# Substitutions in a Nanobody Against Cytochrome c from Flavobacteriaceae

The target is cytochrome c from Flavobacteriaceae: MSCNSGKKKDQSNVNSEKITISDSPVQKKVSESFKRGEEVFSNFCVTCHLPSGKGIPGNFPPLAGSDWLTDKRTESLRAIKYGLSGPIVVNGENYNNVMAAQGLSDQEVADVMNYISNSWGNTSKKEVTVEDVKALSK

The starting nanobody, numbered sequentially along the chain: QVQLVESGGGLVQAGGSLRLSCAASGIIFSIYFMAWYRQDPGKQRALVARIAPGGMAKYDDSVKGRFTISRDNAKNTVHLQMNSLKPEDTAVYYCNARLPAYGLDYWGQGTQVTVSS

The two are predicted to dock like this:
């Protein structure tokens, strides 16, 4: 299981989940890291954070427009590499679920962070490198 | 109406092969984990193989190297290629679709695989 839910939420709308053009990655010139990261996202992240990156309020924090990703970039990398537990606040909302470590290589962590940081209107000034990920401590 | 319909089970001699198929409808197939489980008589269902939306597969140790899970997101199907079958592979095999974001977990009706020695 790539993620854990702390409680059940309304599930009546799963088959009606809307994927709109406004939720798609902004079209731009993409790096090879971004392309590899999209595949990583599809394998490890999409079933919890959804294709739109919006997650489920209260259960799975948004990646799209996330103040946590912007303000806590190193912590975001650490969360991807080692998992995350304990309370956090994302865009003013509380989350306290467990995101289990997925066993990603340092390259895959860098690649998926580059995908996330440049999808759904997110932008980043600096691409994450393997060296950035290798330098992380728990 | 979510439906997972298995096919491809049957009777086969040890050392033989079978290919199980599962056709899914009523879900956005491309965002679900798909899996095959099996149930031995008198036991709980056990994971055999799981495949992520992006195609990455994981296997129970007892089937690694003999079984291959695959998915076709365009046709909404998942398959289990079962090679070098052993009598201990005899079980009812179930297709599973899981979407953790919504806590959803769907099952097919199961297909019998019988491996004779």
């Amino acid at each position: 299981m790539s993620c854990n839910s702390g409680k059940k939420k309304d599930q009546s709308n799963v088959n009606s989940e809307k994927i709109t053009i406004s939720d798609s990655p902004v079209q731009k010139k993409v790096s090879e890291s971004f392309k590899r990261g999209e595949e990583v996202f599809s394998n490890f992240c999409v079933t919890c954070h959804l294709p739109s990156g919006k997650g489920i309020p209260g259960n799975f924090p948004p990646l799209a427009g996330s103040d946590w990703l912007t303000d806590k970039r190193t912590e975001s990398l650490r969360a991807i590499k080692y998992g995350l537990s304990g309370p956090i606040v994302v865009n003013g909302e509380n989350y306290n679920n467990v995101m289990a470590a997925q066993g990603l290589s340092d390259q895959e962590v860098a690649d998926v962070m580059n995908y996330i940081s440049n999808s759904w209107g997110n932008t980043s000034k600096k691409e994450v490198t393997v060296e950035d990920v290798k330098a992380l401590s728990k | 109406q979510v439906q997972l319909v298995e096919s491809g089970g049957g009777l086969v001699q040890a050392g033989g092969s079978l290919r199980l198929s599962c056709a899914a409808s009523g879900i956005i197939f491309s965002i679900y984990f798909m899996a095959w489980y099996r149930q031995d008589p008198g036991k709980q269902r056990a994971l055999v193989a799981r495949i992520a939306p992006g195609g990455m597969a994981k296997y129970d140790d007892s089937v690694k190297g003999r079984f291959t899970i695959s998915r076709d997101n365009a046709k909404n199907t998942v398959h289990l290629q079962m090679n070098s079958l052993k009598p201990e592979d005899t079980a009812v095999y179930y297709c599973n679709a899981r979407l953790p974001a919504y806590g959803l977990d769907y099952w097919g009706q199961g297909t019998q695989v019988t491996v004779s020695s």

All structures and all effects of substitutions described here are computed by modelling and scoring the interface, not measured by experiment, and whether any of these designs really binds is unknown.

## Round 1: Y102→V

The first substitution, Y102→V, is made in the starting design, which serves as the first baseline. Y102 lies in CDR3, where its ring packs against the target's Q11, V14, L50 and I56. Valine is also apolar, but much smaller and without a ring.

Standing against the baseline: Y102→V is predicted to underperform it. The model finds no reliable placement for the variant, so V102 has no contacts to interpret. A likely reason is that valine is too small to cover the surface that tyrosine covers. The baseline is unchanged.

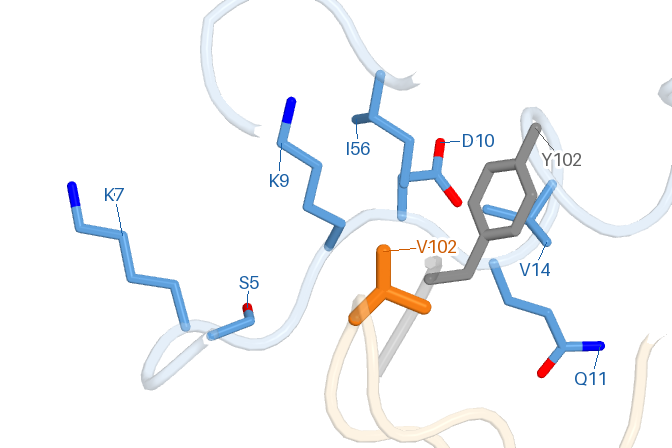
Close-up of Y102→V, with the old side chain in gray, the new one in orange and target residues, including V14 and I56, in blue. Each close-up shows one of several predicted models, with close polar atoms joined by dashes; the text follows the consensus of the predictions, so the two can differ.

## Round 2: L99→Y

L99, also in CDR3, packs on the target's V14 and T47. The substitution L99→Y puts a larger, aromatic side chain with a hydroxyl group in its place.

If the nanobody undergoes L99→Y, its complex with the target is predicted to form less readily. Again the modelled pose is too uncertain for contacts to be read. The extra size of tyrosine may be hard to accommodate where leucine fits. The starting design remains the baseline.

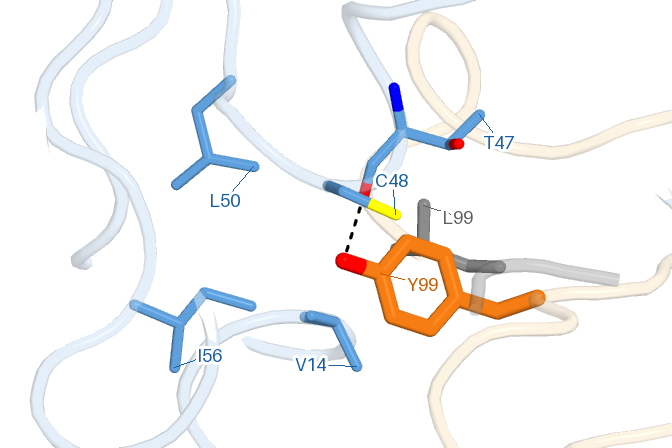
Close-up of L99→Y, with V14, T47, C48, L50 and I56 among the target residues drawn.

## Round 3: R98→L

R98 sits at the start of the CDR3 stretch that meets the target, and packs on the target's M1. The substitution R98→L exchanges a long, positively charged side chain for a shorter, apolar one.

In the presence of R98→L, predicted binding to the target appears enhanced. L98 itself makes no lasting contact with the target, so the contacts do not explain the gain. One possibility is that losing a positive charge helps near a target surface that carries K7, K8 and K9. The R98→L design becomes the baseline.

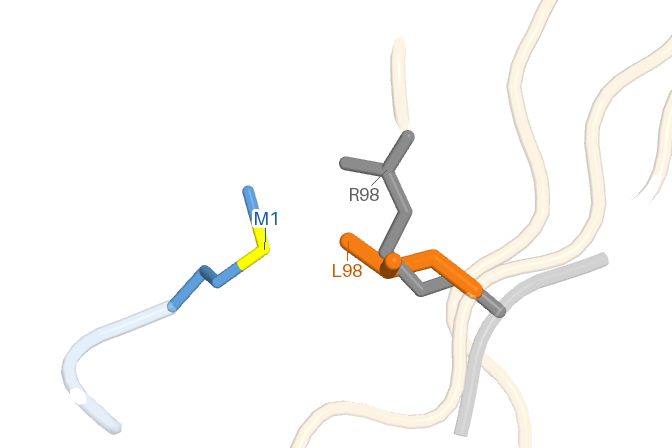
Close-up of R98→L beside the target's M1.

## Round 4: Y102→D

The next substitution returns to Y102. In the new baseline, its side chain packs on the target's K9, N13, V14, L50 and I56, and its backbone hydrogen-bonds with the backbone of K9. Y102→D introduces a short side chain with a negative charge.

Once the Y102→D variant is adopted, the nanobody is predicted to bind the target much more loosely. No dependable pose emerges. Aspartate could in principle attract K9, but it is small and charged, and so probably a poor partner for V14, L50 and I56. The baseline keeps Y102.

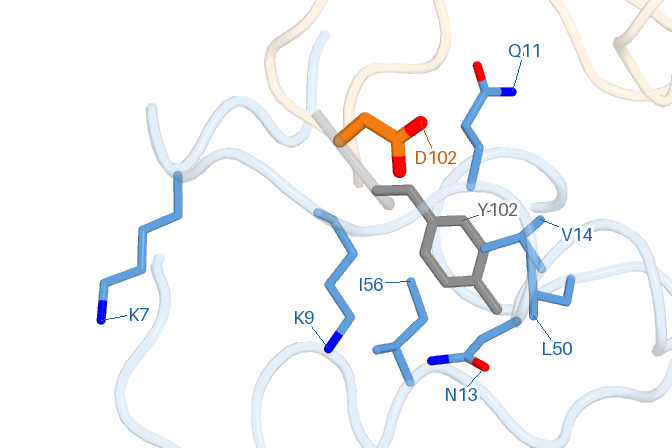
Close-up of Y102→D, with target residues including K9, N13, V14, L50 and I56.

## Round 5: G54→P

G54 is in CDR2 and meets the target through its backbone alone, with hydrogen bonds to the backbone of S42 and to N43. G54→P places a rigid, ringed residue there.

For G54→P, predicted binding to the target is far lower. The variant's pose cannot be trusted, so the fate of the individual bonds is unclear. Proline adds bulk where glycine has no side chain, which may disturb the close backbone approach. The baseline stands.

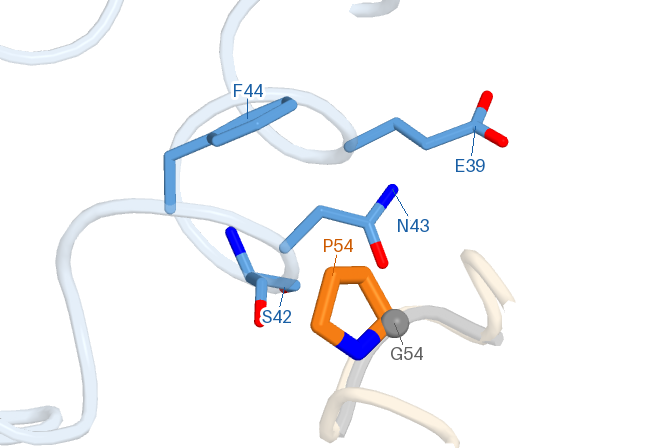
Close-up of G54→P, the variant laid onto the earlier design's pose, near the target's E39, S42, N43 and F44.

## Round 6: A101→K

A101, in CDR3, packs on the target's C48 and shares a backbone-to-backbone hydrogen bond with T47. The substitution A101→K replaces its small methyl group with a long, positively charged chain.

The interface with the target after A101→K is, by prediction, plausibly much less stable. The computed complex has no well-defined arrangement. Lysine's length is the likely difficulty at a position that sits so close to the target. The baseline keeps A101.

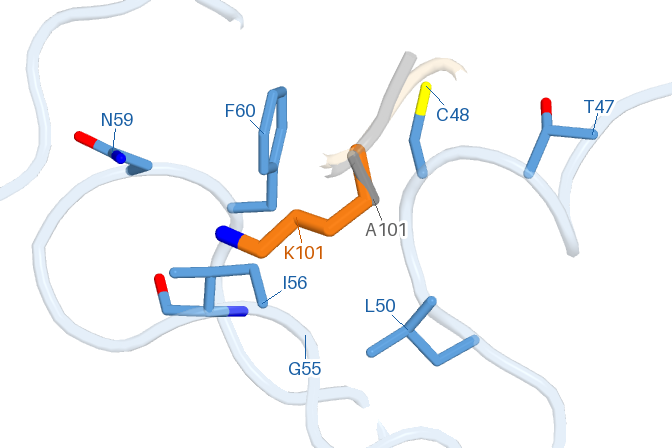
Close-up of A101→K, the variant laid onto the earlier design's pose, with target residues including T47, C48, L50 and I56.

## Round 7: G54→Y

Position 54 is changed again, this time by G54→Y. The baseline glycine still makes its backbone hydrogen bonds to the target's S42 and N43. Tyrosine brings a large aromatic side chain, but not the rigid backbone ring of proline.

Standing against the baseline: G54→Y is predicted to underperform it by a wide margin. Here too, no trustworthy pose is obtained. Since proline and tyrosine share little except added bulk, crowding is a reasonable inference for both. The baseline does not change.

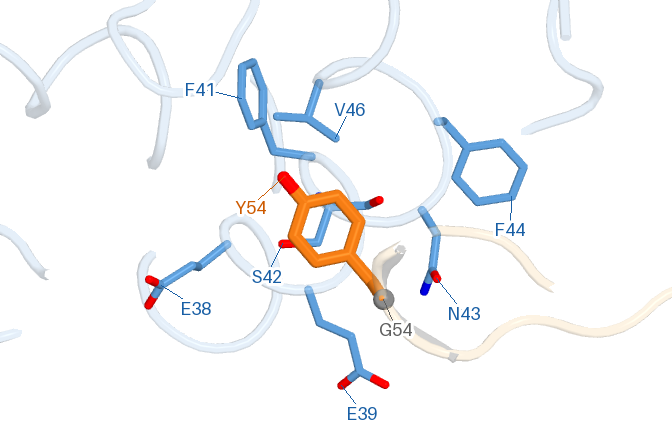
Close-up of G54→Y, the variant laid onto the earlier design's pose, with target residues including S42, N43 and F44.

## Round 8: F33→I

F33, in CDR1, packs on the target's T47. F33→I keeps the position apolar but exchanges the aromatic ring for a smaller, branched side chain.

If the nanobody undergoes F33→I, its complex with the target is predicted to form more readily. I33 still packs on T47, and the backbone of the nanobody's P100 gains a hydrogen bond to the target's S5. The smaller side chain may relieve some crowding while preserving the T47 contact, though the contacts do not prove it. The baseline now carries R98→L and F33→I.

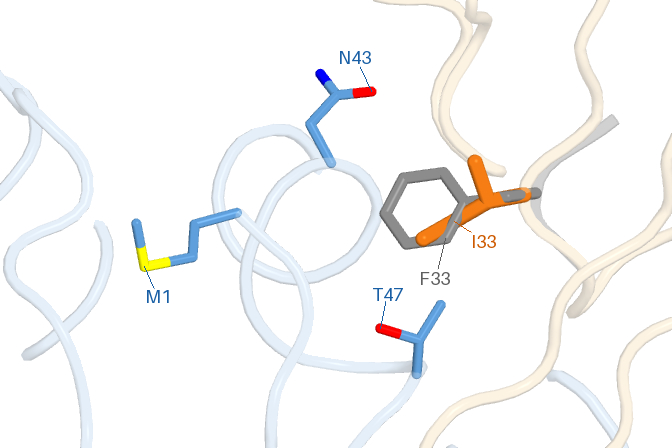
Close-up of F33→I, with the target's M1, N43 and T47.

## Round 9: L99→Q

L99 still packs on the target's V14 and T47. L99→Q gives a side chain of similar size that is polar rather than apolar.

In the presence of L99→Q, predicted binding to the target appears diminished. The side chain of Q99 forms a hydrogen bond to the backbone of T47, and the nanobody's A101 now packs on the target's F60. Against this, I28 no longer packs on V14, Y32 loses its hydrogen bond to Q11, and P100 loses its bond to S5. The polar side chain probably replaces the apolar packing of leucine poorly. The baseline retains L99.

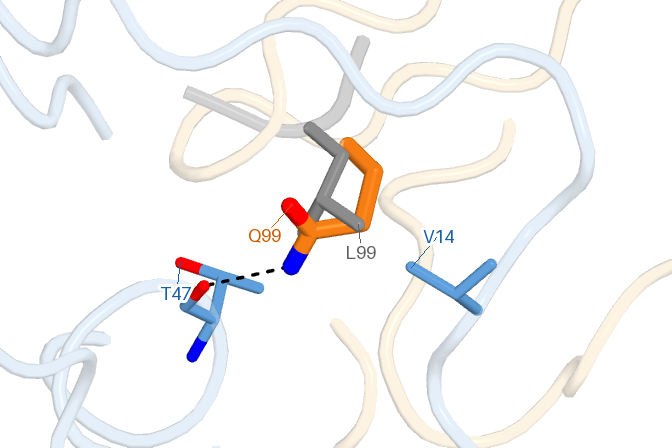
Close-up of L99→Q beside the target's V14 and T47.

## Round 10: Y32→F

Y32, in CDR1, forms a hydrogen bond to the target's Q11. The substitution Y32→F keeps the aromatic ring and removes the hydroxyl.

Once the Y32→F variant is adopted, the nanobody is predicted to bind the target about as before. F32 has no lasting contact with the target, and the nanobody's L99 no longer packs on V14. The bond to Q11 therefore seems to contribute little overall. With no clear advantage, the variant is not carried forward.

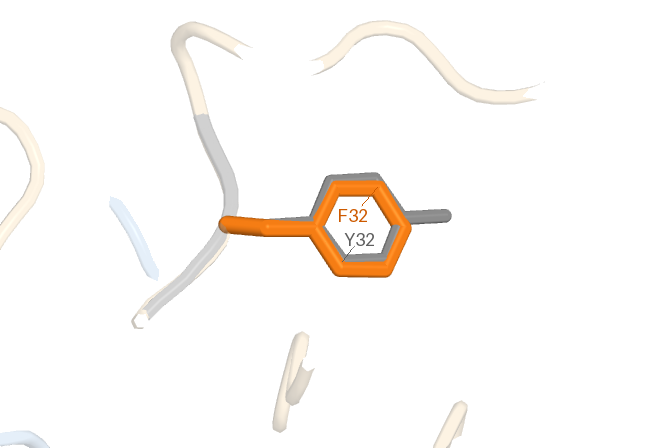
Close-up of Y32→F, the old binder laid onto the new pose, with no target residue close enough to be drawn.

## Round 11: Y102→W

Y102 packs on the target's K9, N13, V14, L50 and I56. Y102→W retains an aromatic side chain but makes it larger.

For Y102→W, predicted binding to the target is far lower. The modelled complex is not defined well enough to show where W102 would rest. Aromatic character alone is evidently not sufficient in these predictions, and tryptophan may simply be too large. The baseline is kept.

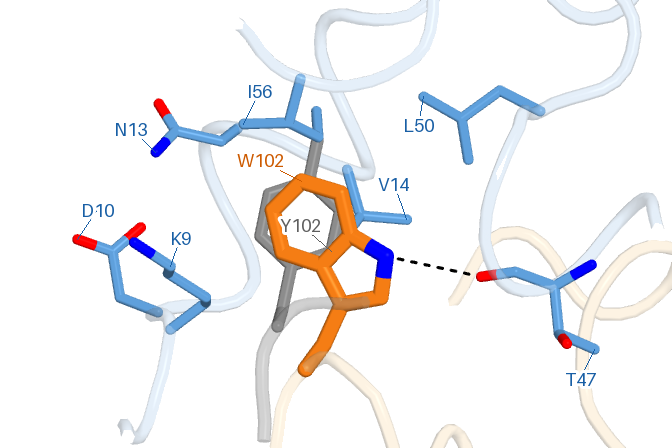
Close-up of Y102→W, with target residues including K9, N13, V14, L50 and I56.

## Round 12: P100→D

P100, in CDR3, packs on the target's C3 and T47, while its backbone hydrogen-bonds to S5. P100→D substitutes a negatively charged side chain for an apolar one.

The interface with the target after P100→D is, by prediction, plausibly much less stable. The variant yields no pose from which contacts can be taken. A charged group is probably ill suited to the packing that proline provides against C3 and T47. The baseline keeps P100.

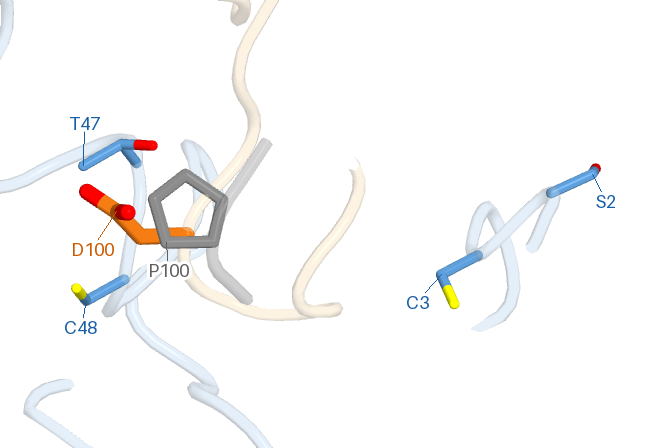
Close-up of P100→D, with the target's S2, C3, T47 and C48.

## Round 13: Y32→R

Y32 is changed once more, by Y32→R. In the baseline it hydrogen-bonds to the target's Q11; arginine is longer, flexible and positively charged.

Standing against the baseline: Y32→R is predicted to fall far below it. The placement of the variant is unresolved. As Y32→F shows that the hydrogen bond can be lost at little predicted cost, the trouble more likely comes from arginine itself, perhaps its charge near the target's lysines. The baseline remains in place.

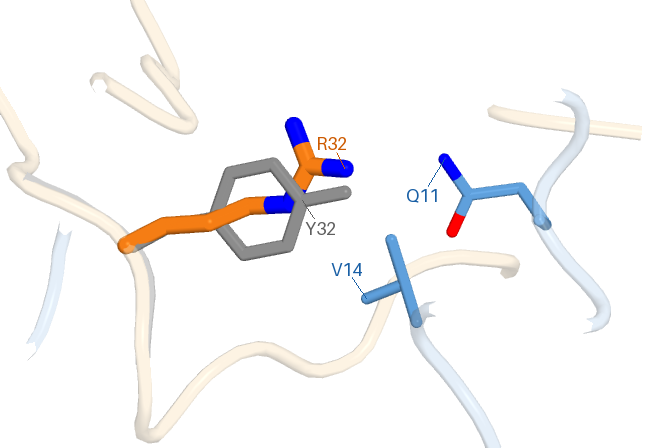
Close-up of Y32→R, the variant laid onto the earlier design's pose, near the target's Q11 and V14.

## Round 14: Y102→E

Y102→E tests a second acidic residue at the position that packs on the target's K9, N13, V14, L50 and I56. Glutamate is longer than aspartate and carries the same charge.

If the nanobody undergoes Y102→E, its complex with the target is predicted to form far less readily. E102 keeps only a marginal contact with I56. The nanobody's A101 gains packing on F60, but Y32 loses its hydrogen bond to Q11. A charged, non-aromatic chain probably cannot replace tyrosine's broad packing. The baseline is unaltered.

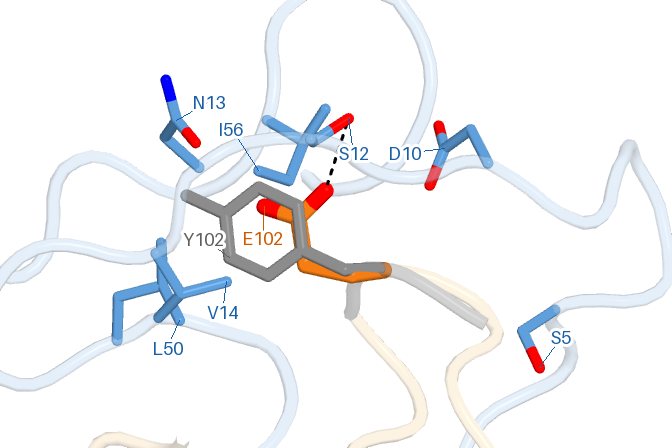
Close-up of Y102→E, with target residues including N13, V14, L50 and I56.

## Round 15: P100→V

P100 packs on the target's C3 and T47 and bonds to S5 through its backbone. P100→V keeps the side chain apolar but removes the ring that ties it to the backbone.

In the presence of P100→V, predicted binding to the target appears enhanced. V100 packs on C3, T47 and C48, and its backbone now hydrogen-bonds with T47 in place of S5. Elsewhere, A101 gains packing on I56, while P53 no longer packs on T47. Freeing the backbone from proline's ring may be what permits the new bonding. The baseline now carries R98→L, F33→I and P100→V.

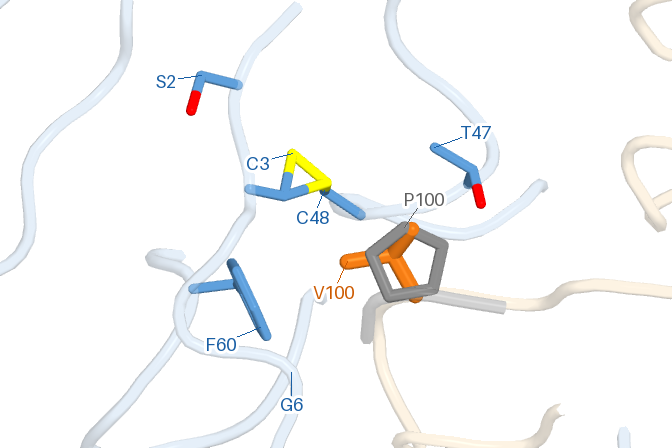
Close-up of P100→V, with target residues including C3, T47 and C48.

## Round 16: M56→H

M56, in CDR2, packs on the target's N43 and F44, and its backbone hydrogen-bonds to N43. M56→H introduces a polar aromatic ring.

Once the M56→H variant is adopted, the nanobody is predicted to bind the target much as before. H56 reproduces the same packing and the same backbone bond, which fits the unchanged outcome. The baseline retains M56.

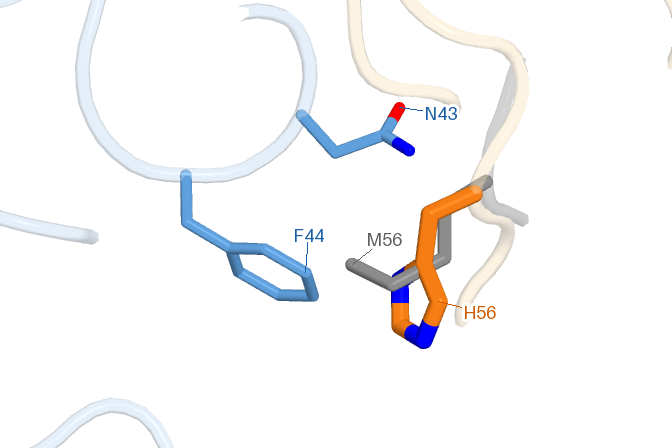
Close-up of M56→H beside the target's N43 and F44.

## Round 17: A101→V

In the current baseline, A101 packs on the target's C48, L50 and I56 and shares a backbone-to-backbone hydrogen bond with T47. A101→V makes a modest change, from one small apolar side chain to a somewhat larger one.

For A101→V, predicted binding to the target is far lower. No reliable pose supports the variant. Because valine is apolar and uncharged, added size is the simplest explanation, and it suits the lysine result as well. The baseline is not replaced.

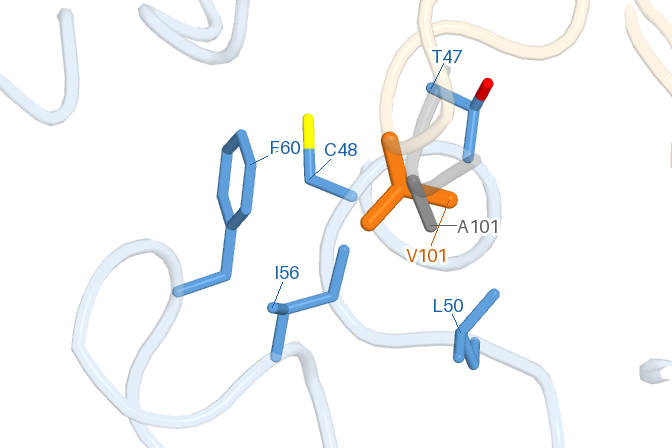
Close-up of A101→V, with the target's T47, C48, L50, I56 and F60.

## The Final Design

The best design overall carries R98→L, F33→I and P100→V, and is predicted to bind far better than the starting nanobody: QVQLVESGGGLVQAGGSLRLSCAASGIIFSIYIMAWYRQDPGKQRALVARIAPGGMAKYDDSVKGRFTISRDNAKNTVHLQMNSLKPEDTAVYYCNALLVAYGLDYWGQGTQVTVSS

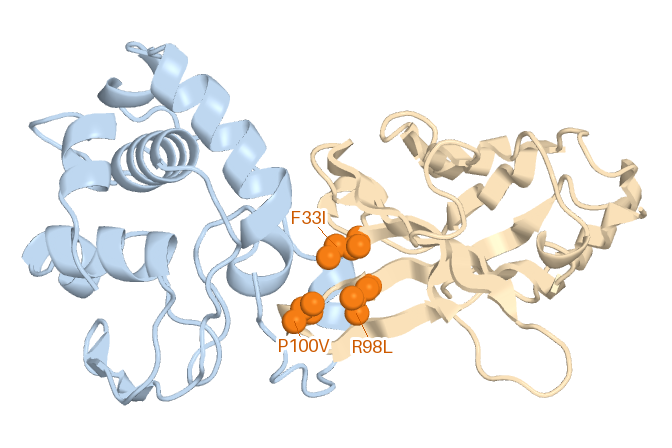
The whole final complex, with the target in pale blue, the nanobody in pale orange and the side chains that differ from the start as orange spheres.

## What This Target Wants from a Binder

The predictions favor a CDR3 that lies close against the target's T47, C48, L50 and I56 and is mostly apolar. Position 102 calls for tyrosine: valine, aspartate, glutamate and tryptophan all fare worse, so neither small size, nor charge, nor a larger ring serves. Position 101 needs a side chain as small as alanine's. Position 99 favors leucine over polar glutamine or bulkier tyrosine, and position 100 favors valine over proline, with aspartate much worse.

In CDR2, glycine at 54 leaves room for backbone bonding to N43, and both bulkier replacements are predicted to be costly. Position 56 is more tolerant, since methionine and histidine perform alike. In CDR1, isoleucine at 33 is preferred to phenylalanine against T47, while position 32 accepts tyrosine or phenylalanine but not arginine.

Arginine is also dispensable at 98, where leucine is better despite making no lasting contact. Avoiding added positive charge near the target's lysines is a sensible working rule, though its cause remains an inference.